User: The target is a putative NUDIX family hydrolase from Alphaproteobacteria.

Target sequence: MSDSRRFPAQPLLGVSILCHRGDRVLLVRRGKQPFLGHWSLPGGLVELGETLRAAAERELLEETGVTAHLEGPVDVVDLIERGADGRIDAHFVLAVYTGPHSAGEPRAGDDADATAFVALDDLDALQTTPGTPARIRRLLGAG

Starting minibinder: MSEIREITYEEKQELIEELREEMDGWHYDMDDGNFAVYFEEDGEVVAVIYEEDGKYFIERYPRQ

The predicted pose of the binder on its target:
Amino acid sequence: MSDSRRFPAQPLLGVSILCHRGDRVLLVRRGKQPFLGHWSLPGGLVELGETLRAAAERELLEETGVTAHLEGPVDVVDLIERGADGRIDAHFVLAVYTGPHSAGEPRAGDDADATAFVALDDLDALQTTPGTPARIRRLLGAG
Amino acid sequence: MSEIREITYEEKQELIEELREEMDGWHYDMDDGNFAVYFEEDGEVVAVIYEEDGKYFIERYPRQ
């Protein structure tokens, strides 16, 4: 399958969401490789015509079935990969939103095969994508 | 059982170039803010190169 994210003509814009309820954070389990079966934060690409906030709200609802009182962006991450020939192989910009759960119960959506609120104390025992527990702790502690 | 090895930035650059030439396909995955590029052979993911906390790793998946 062709991947339009390779050798992009412009940066790709995405969102990531940290939705929390008490001492728990909402995660999704990947239903495809890479990292099949690994848990990560919900998120996805911004669609043409969306604000960042609208994209975050849409991705959260689509992937998990819940809504939240989102604020942000609370972080913006540049992800740039330059190949040996000097060409930009990939370029992503992620805007991170966070907020308390407001409605709905977790129900897995499109690309996720499971979703759940996970206790912070259980994060290190969970099979997550690389760096996810540290990212969550930074986002919650950056107040 | 996957095999994980820490690699240098220079090794990362070399491995990406080698694997892009050797494998049937390759794709970037950056949806949750972590750099990753994965490589496929016969429709299956066989390796992922990724960054974590400023370090680089290659993870290989056994075919058997």

Reply: All structures and binding effects discussed here are computed predictions, not measurements.

User: What does p.Asp31Ile do?

Reply: Binder Asp31, in a loop, has no assignable contacts because the starting design lacks a reliable pose. The variant ranks far higher and becomes the current lead. Ile31 rests against target Phe35 and Thr129, a patch that probably suits a hydrophobic side chain better than a carboxylate, which is costly to bury.

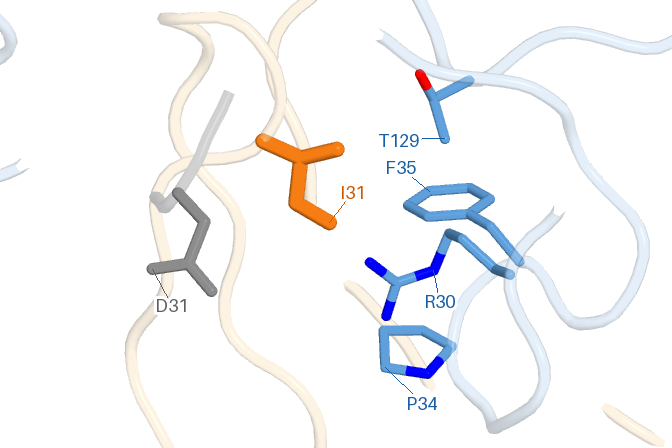
Binder p.Asp31Ile near target Arg30, Pro34, Phe35 and Thr129 (blue), with the old side chain gray, the new one orange and the old binder overlaid on the new pose. Dashes in these pictures mark polar contacts in a single prediction; some don't hold up in repeat predictions, and the text doesn't count them.

User: What about p.Arg20Ile, in the helix?

Reply: Binder Arg20 forms a salt bridge with target Asp89. The substitution is predicted to be harmful and is dropped. Ile20 reaches target Phe7, but that nonpolar contact apparently cannot replace the charge pair.

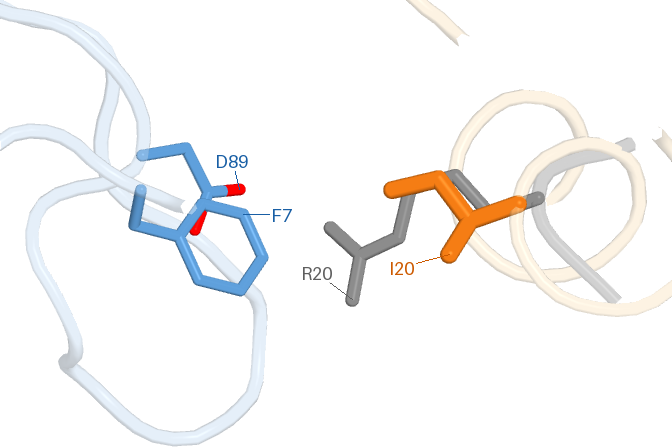
Binder p.Arg20Ile with target Phe7 and Asp89.

User: And p.Arg20Asn/p.Tyr61Phe?

Reply: Binder Arg20 pairs with target Asp89, while strand residue Tyr61 hydrogen-bonds to target Gln33 and the Phe35 backbone. This variant ranks lower and is set aside. Asn20 has no lasting partner, and Phe61 only grazes Gln33. Either loss of polar contact could be responsible.

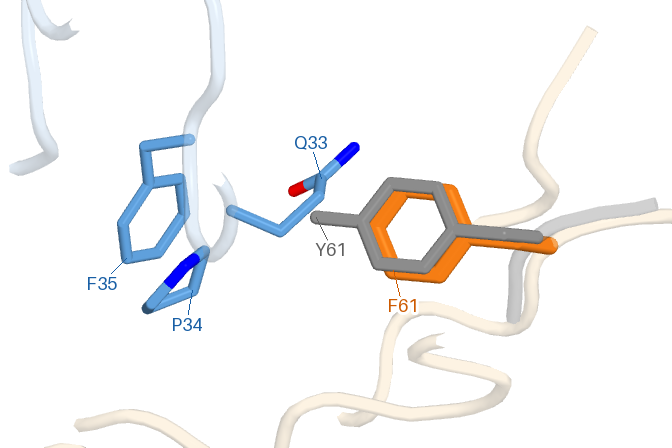
Binder p.Tyr61Phe beside target Gln33, Pro34 and Phe35.

User: How does p.Trp26Val/p.Met30Phe fare?

Reply: Binder strand residue Trp26 lies against target Arg6 and Phe7, its backbone bonding to Arg6; loop residue Met30 contacts target Leu79, Phe92 and Leu94. The pair is predicted to be harmless, but is not kept. The Val26 backbone bonds to target Ser4, and Phe30 meets target Leu79, Ile80 and Phe92, plausibly preserving the hydrophobic cover.

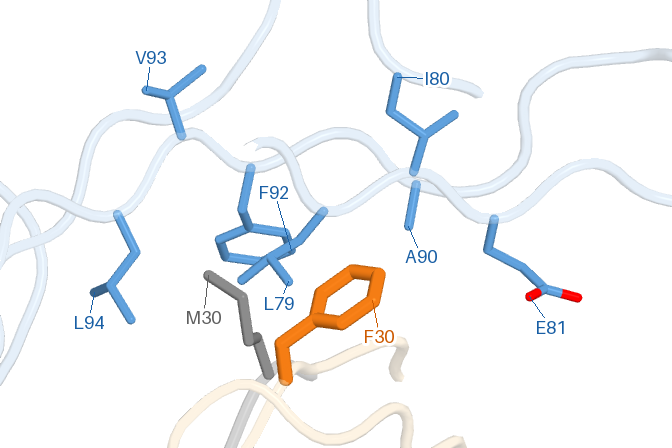
Binder p.Met30Phe among target Leu79, Ile80, Phe92 and Leu94.

User: What happens with p.Lys12Tyr/p.Met30Leu?

Reply: Binder helix residue Lys12 makes a salt bridge with target Glu81, and Met30 covers the target's Leu79 patch. The design ranks far lower and is discarded. No reliable pose remains. Losing the salt bridge is a plausible cause, since leucine is the more conservative change, but the two effects are not separated.

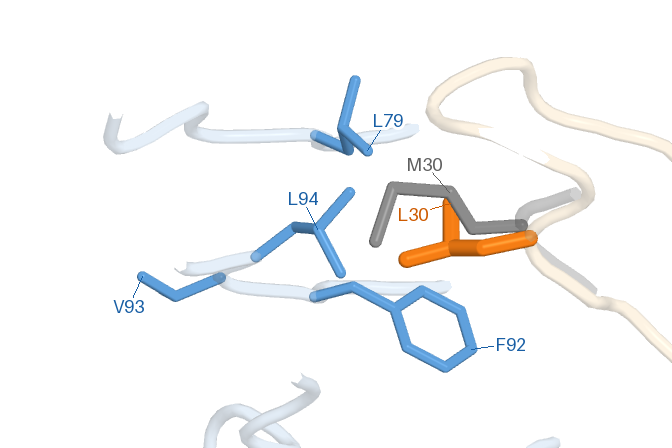
Binder p.Met30Leu with target Leu79, Phe92, Val93 and Leu94.

User: What about p.Phe35Arg?

Reply: The binder's own Phe35, in the loop, leans on target Leu79 and Glu81. Arginine ranks about level, so the current lead stands. Arg35 still touches Leu79, adding a salt bridge to Glu81 and a hydrogen bond to the target Ile80 backbone. The cost of shedding water from its charge may offset these gains.

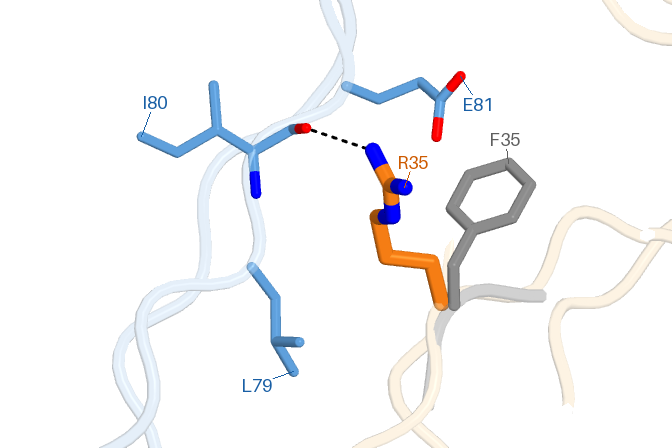
Binder p.Phe35Arg beside target Leu79, Ile80 and Glu81.

User: How does the round with p.Gln13Tyr/p.Glu52Trp go?

Reply: Binder helix residue Gln13 hydrogen-bonds to the target Arg82 backbone; strand residue Glu52 touches target Pro130 and bonds to the Gly131 backbone. Together the substitutions are predicted to be harmful, and neither is kept. Tyr13 retains its bond, Trp52 merely rests on Pro130 and Gly131, and binder Tyr28 loses its hydrogen bond to target Asp89. Either bulky ring may fit poorly.

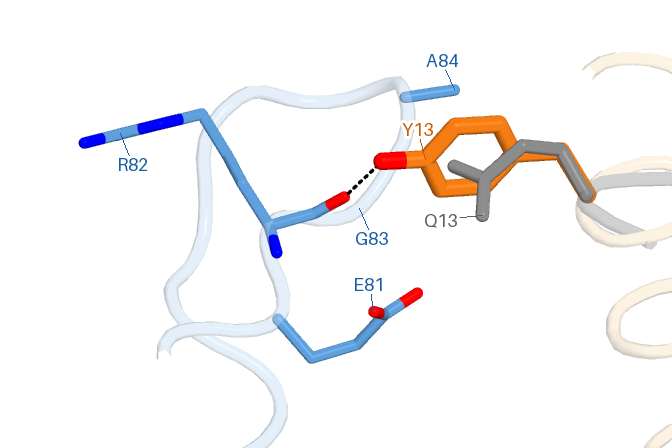
Binder p.Gln13Tyr with target Glu81, Arg82, Gly83 and Ala84.

User: And p.Phe35Val?

Reply: Binder Phe35 contacts target Leu79 and Glu81. Valine ranks higher and joins Ile31 in the current lead. It keeps both partners and adds target Phe92, while binder Asp32 settles against target Thr132. A compact aliphatic group probably fits this hydrophobic surface better than a ring.

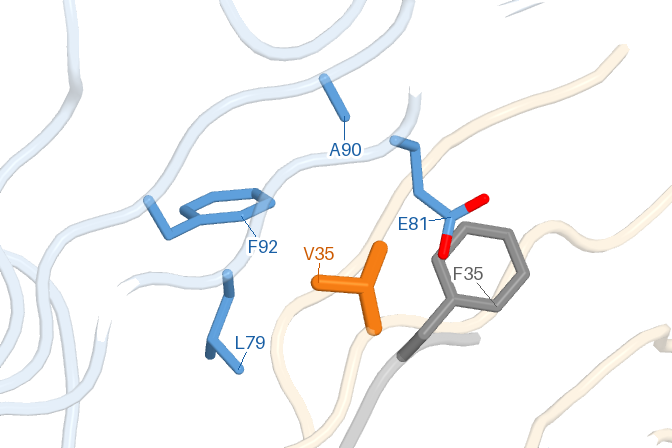
Binder p.Phe35Val among target Leu79, Glu81, Ala90 and Phe92.

User: What comes of p.Arg20Pro/p.Asp32Glu?

Reply: Binder Arg20 pairs with target Asp89. Loop residue Asp32 nestles against target Ser40, Leu41 and Thr132, hydrogen-bonding to Thr129, Thr132 and the Leu41 backbone. The combination is predicted to be very harmful and is dropped. Pro20 has no stable contact, Glu32 loses both threonine bonds, and binder Trp26 and His27 let go of target Arg6 and Asp3. Proline may distort the helix, and glutamate may be too long for its site.

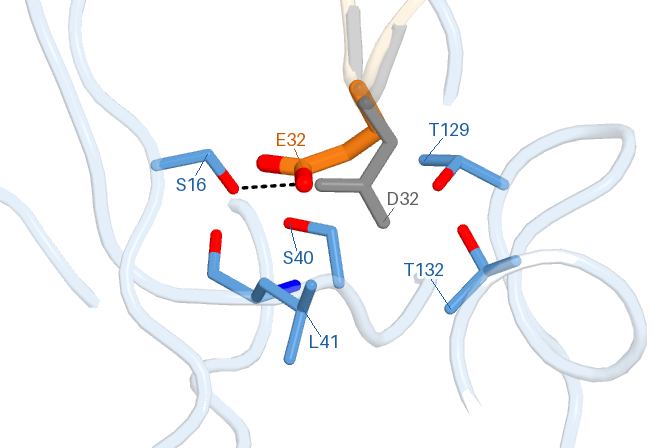
Binder p.Asp32Glu with target Ser40, Leu41, Thr129 and Thr132.

User: What does p.Asn34Leu do?

Reply: Binder loop residue Asn34 hydrogen-bonds to the target Pro130 backbone. The ranking hardly moves, leaving the current lead unchanged. Leu34 lies against Pro130, apparently an even trade of a polar bond for nonpolar contact.

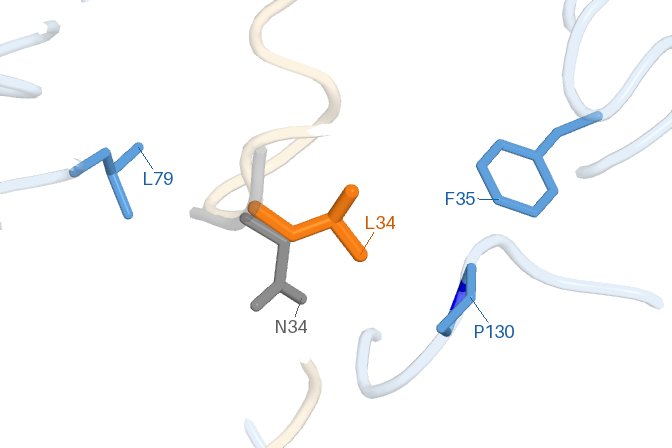
Binder p.Asn34Leu near target Phe35, Leu79 and Pro130.

User: How about p.Trp26Asp/p.Gly33Glu?

Reply: Binder Trp26 contacts target Arg6, while loop residue Gly33 only skims target Val77, Leu79, Leu94 and Arg135. This variant ranks about the same and is not adopted. Asp26 forms a salt bridge with Arg6, as Glu33 does with target Arg135 and Arg138. Binder Asp32 loses its packing against target Ser40 and Leu41, which may cancel the benefit.

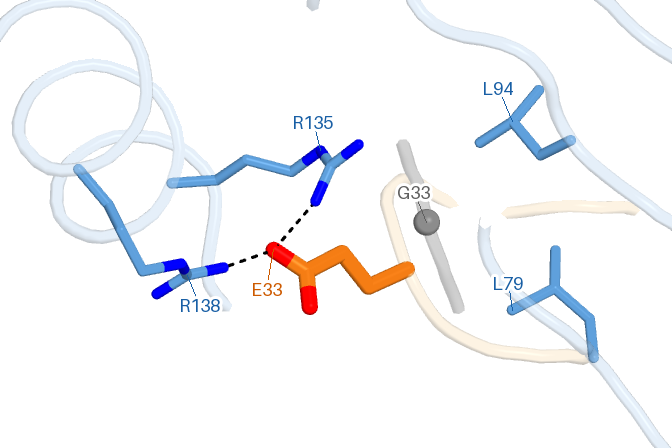
Binder p.Gly33Glu with target Leu79, Leu94, Arg135 and Arg138.

User: And p.Tyr38Met?

Reply: Binder strand residue Tyr38 rests on target Pro34. Methionine is predicted to be harmless, though it is not carried forward. It covers the same proline, suggesting that this contact does not need a ring.

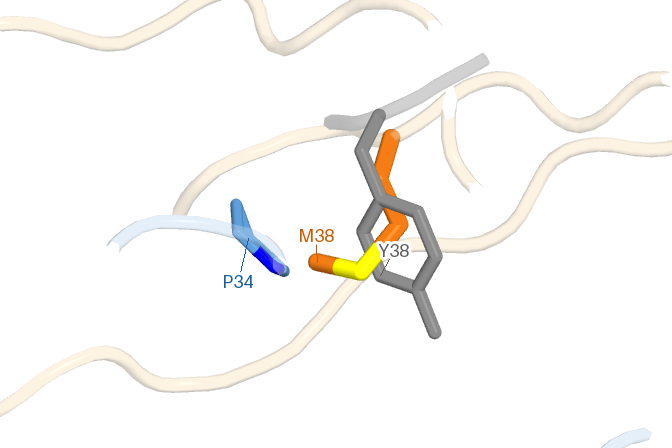
Binder p.Tyr38Met beside target Pro34.

User: Where does p.Val35Leu land?

Reply: Binder Val35 touches target Leu79, Glu81 and Phe92. Leucine ranks alongside it, so valine stays. Leu35 keeps those partners and adds target Ile80; the site seems to accept either aliphatic shape.

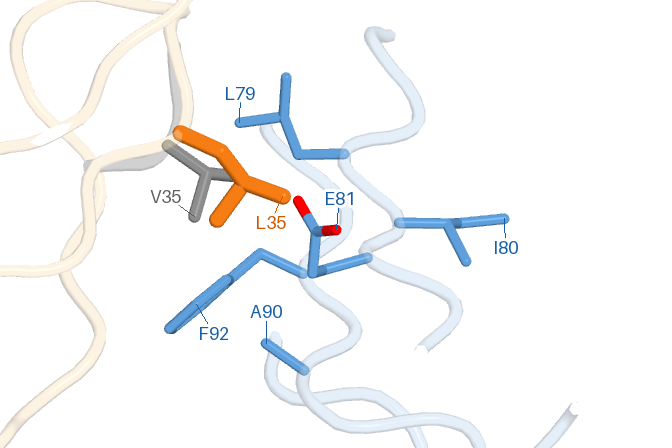
Binder p.Val35Leu among target Leu79, Ile80, Glu81 and Phe92.

User: What about p.Tyr50Ile?

Reply: Binder strand residue Tyr50 sits against target Phe35 and Pro130. Isoleucine ranks lower, and tyrosine is retained. Ile50 touches the same residues, but hydrogen bonds from binder Asp32 and Glu52 to target Thr129 and Gly131 disappear. The ring may help position this target loop against the binder.

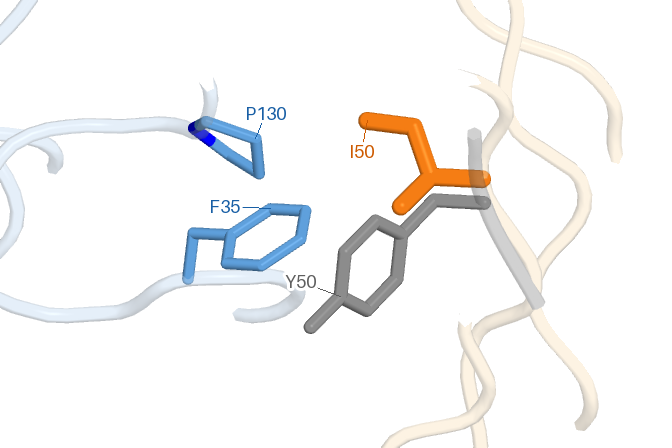
Binder p.Tyr50Ile with target Phe35 and Pro130.

User: How does p.Asp32Ala/p.Val48Ala fare?

Reply: Binder Asp32 bonds to target Leu41, Thr129 and Thr132, and strand residue Val48 contacts target Pro34 and Phe35. The pair ranks far lower and is rejected. The binder shifts, with the Ala32 backbone bonding to target Ser40 and Ala48 meeting target Pro130. Both variants lacking Asp32 fare badly, hinting that its bonds matter, although each carries another substitution.

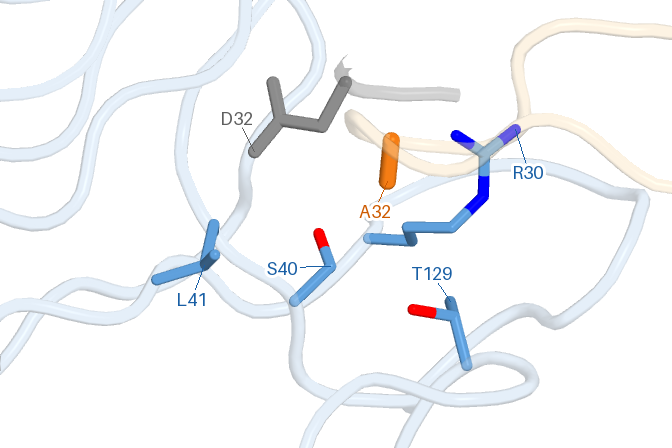
Binder p.Asp32Ala near target Arg30, Ser40, Leu41 and Thr129, with the old binder overlaid on the new pose.

User: What happens in the round with p.Arg20Tyr/p.Met30Val?

Reply: Binder Arg20 pairs with target Asp89, and Met30 covers target Leu79, Phe92 and Leu94. The change is predicted to be harmless, and the current lead holds. Val30 keeps those contacts, while Tyr20 touches target Phe7 and hydrogen-bonds to Asp89. That bond, which isoleucine, asparagine and proline lack here, may explain the tolerance.

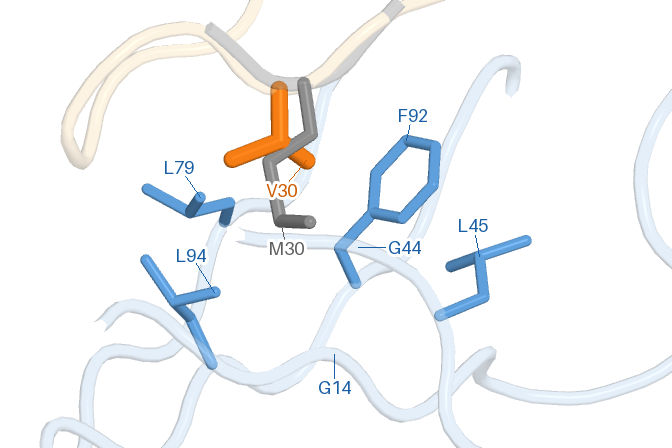
Binder p.Met30Val among target Gly14, Leu45, Leu79, Phe92 and Leu94.

User: And p.Gln13Met/p.Gly33Ser?

Reply: Binder Gln13 bonds to the target Arg82 backbone, and Gly33 brushes the surface around target Arg135. The rank is essentially unchanged, so neither is taken up. Met13 trades its bond for contact with target Gly83 and Ala84, and Ser33 hydrogen-bonds to Arg135. The gains and the loss may balance.

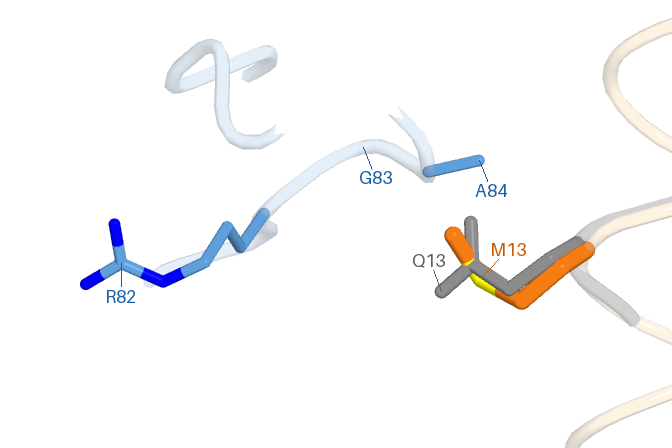
Binder p.Gln13Met beside target Arg82, Gly83 and Ala84.

User: What about p.Asn34Leu/p.Ala36Pro?

Reply: In the binder loop, Asn34 bonds to the target Pro130 backbone and Ala36 scarcely reaches target Phe35. The pair is predicted to be helpful and enters the current lead. Both new residues press against target Phe35, and Leu34 also meets Pro130. Since Leu34 alone is neutral, proline appears to make the difference, at least alongside leucine, perhaps by stiffening the loop while adding contact.

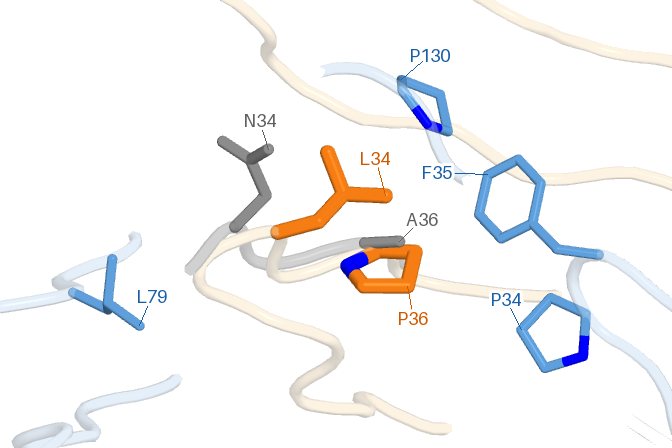
Binder p.Asn34Leu/p.Ala36Pro with target Pro34, Phe35, Leu79 and Pro130.

User: Which design ranks highest overall?

Reply: The one carrying p.Asp31Ile/p.Asn34Leu/p.Phe35Val/p.Ala36Pro. It ranks far higher than the start, and its interface is confidently predicted.

Its sequence: MSEIREITYEEKQELIEELREEMDGWHYDMIDGLVPVYFEEDGEVVAVIYEEDGKYFIERYPRQ

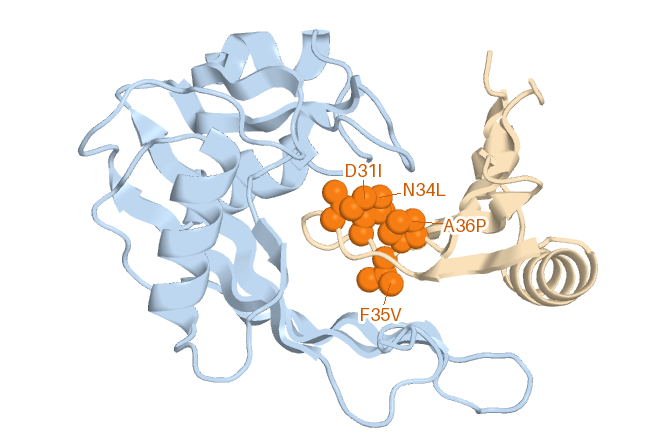
The whole final complex, with the target pale blue, the binder pale orange and side chains that differ from the start as orange spheres.

User: What does this target want from a binder?

Reply: The predictions favor a largely hydrophobic binder loop spanning two patches. Around target Phe35, Thr129 and Pro130, they favor binder Ile31 above all, then Pro36 with Leu34, backed by the ring of Tyr50. Around target Leu79 and Phe92, they favor valine or leucine at binder position 35 and a nonpolar residue at 30: methionine, or phenylalanine or valine in the pairs tried.

Among polar contacts, they favor a side chain at binder position 20 that can bond to target Asp89. Binder Asp32, bonded to target Leu41 and Thr132, and binder Lys12, paired with target Glu81, also look worth keeping, though that evidence comes from paired substitutions. Binder positions 26, 33 and 38 appear more forgiving, and added salt bridges bring no predicted gain.

The predictions argue against aspartate at binder position 31, isoleucine at 20 or 50, and phenylalanine or arginine at 35. Less certainly, they disfavor proline at helix position 20 and any lengthening or trimming of Asp32.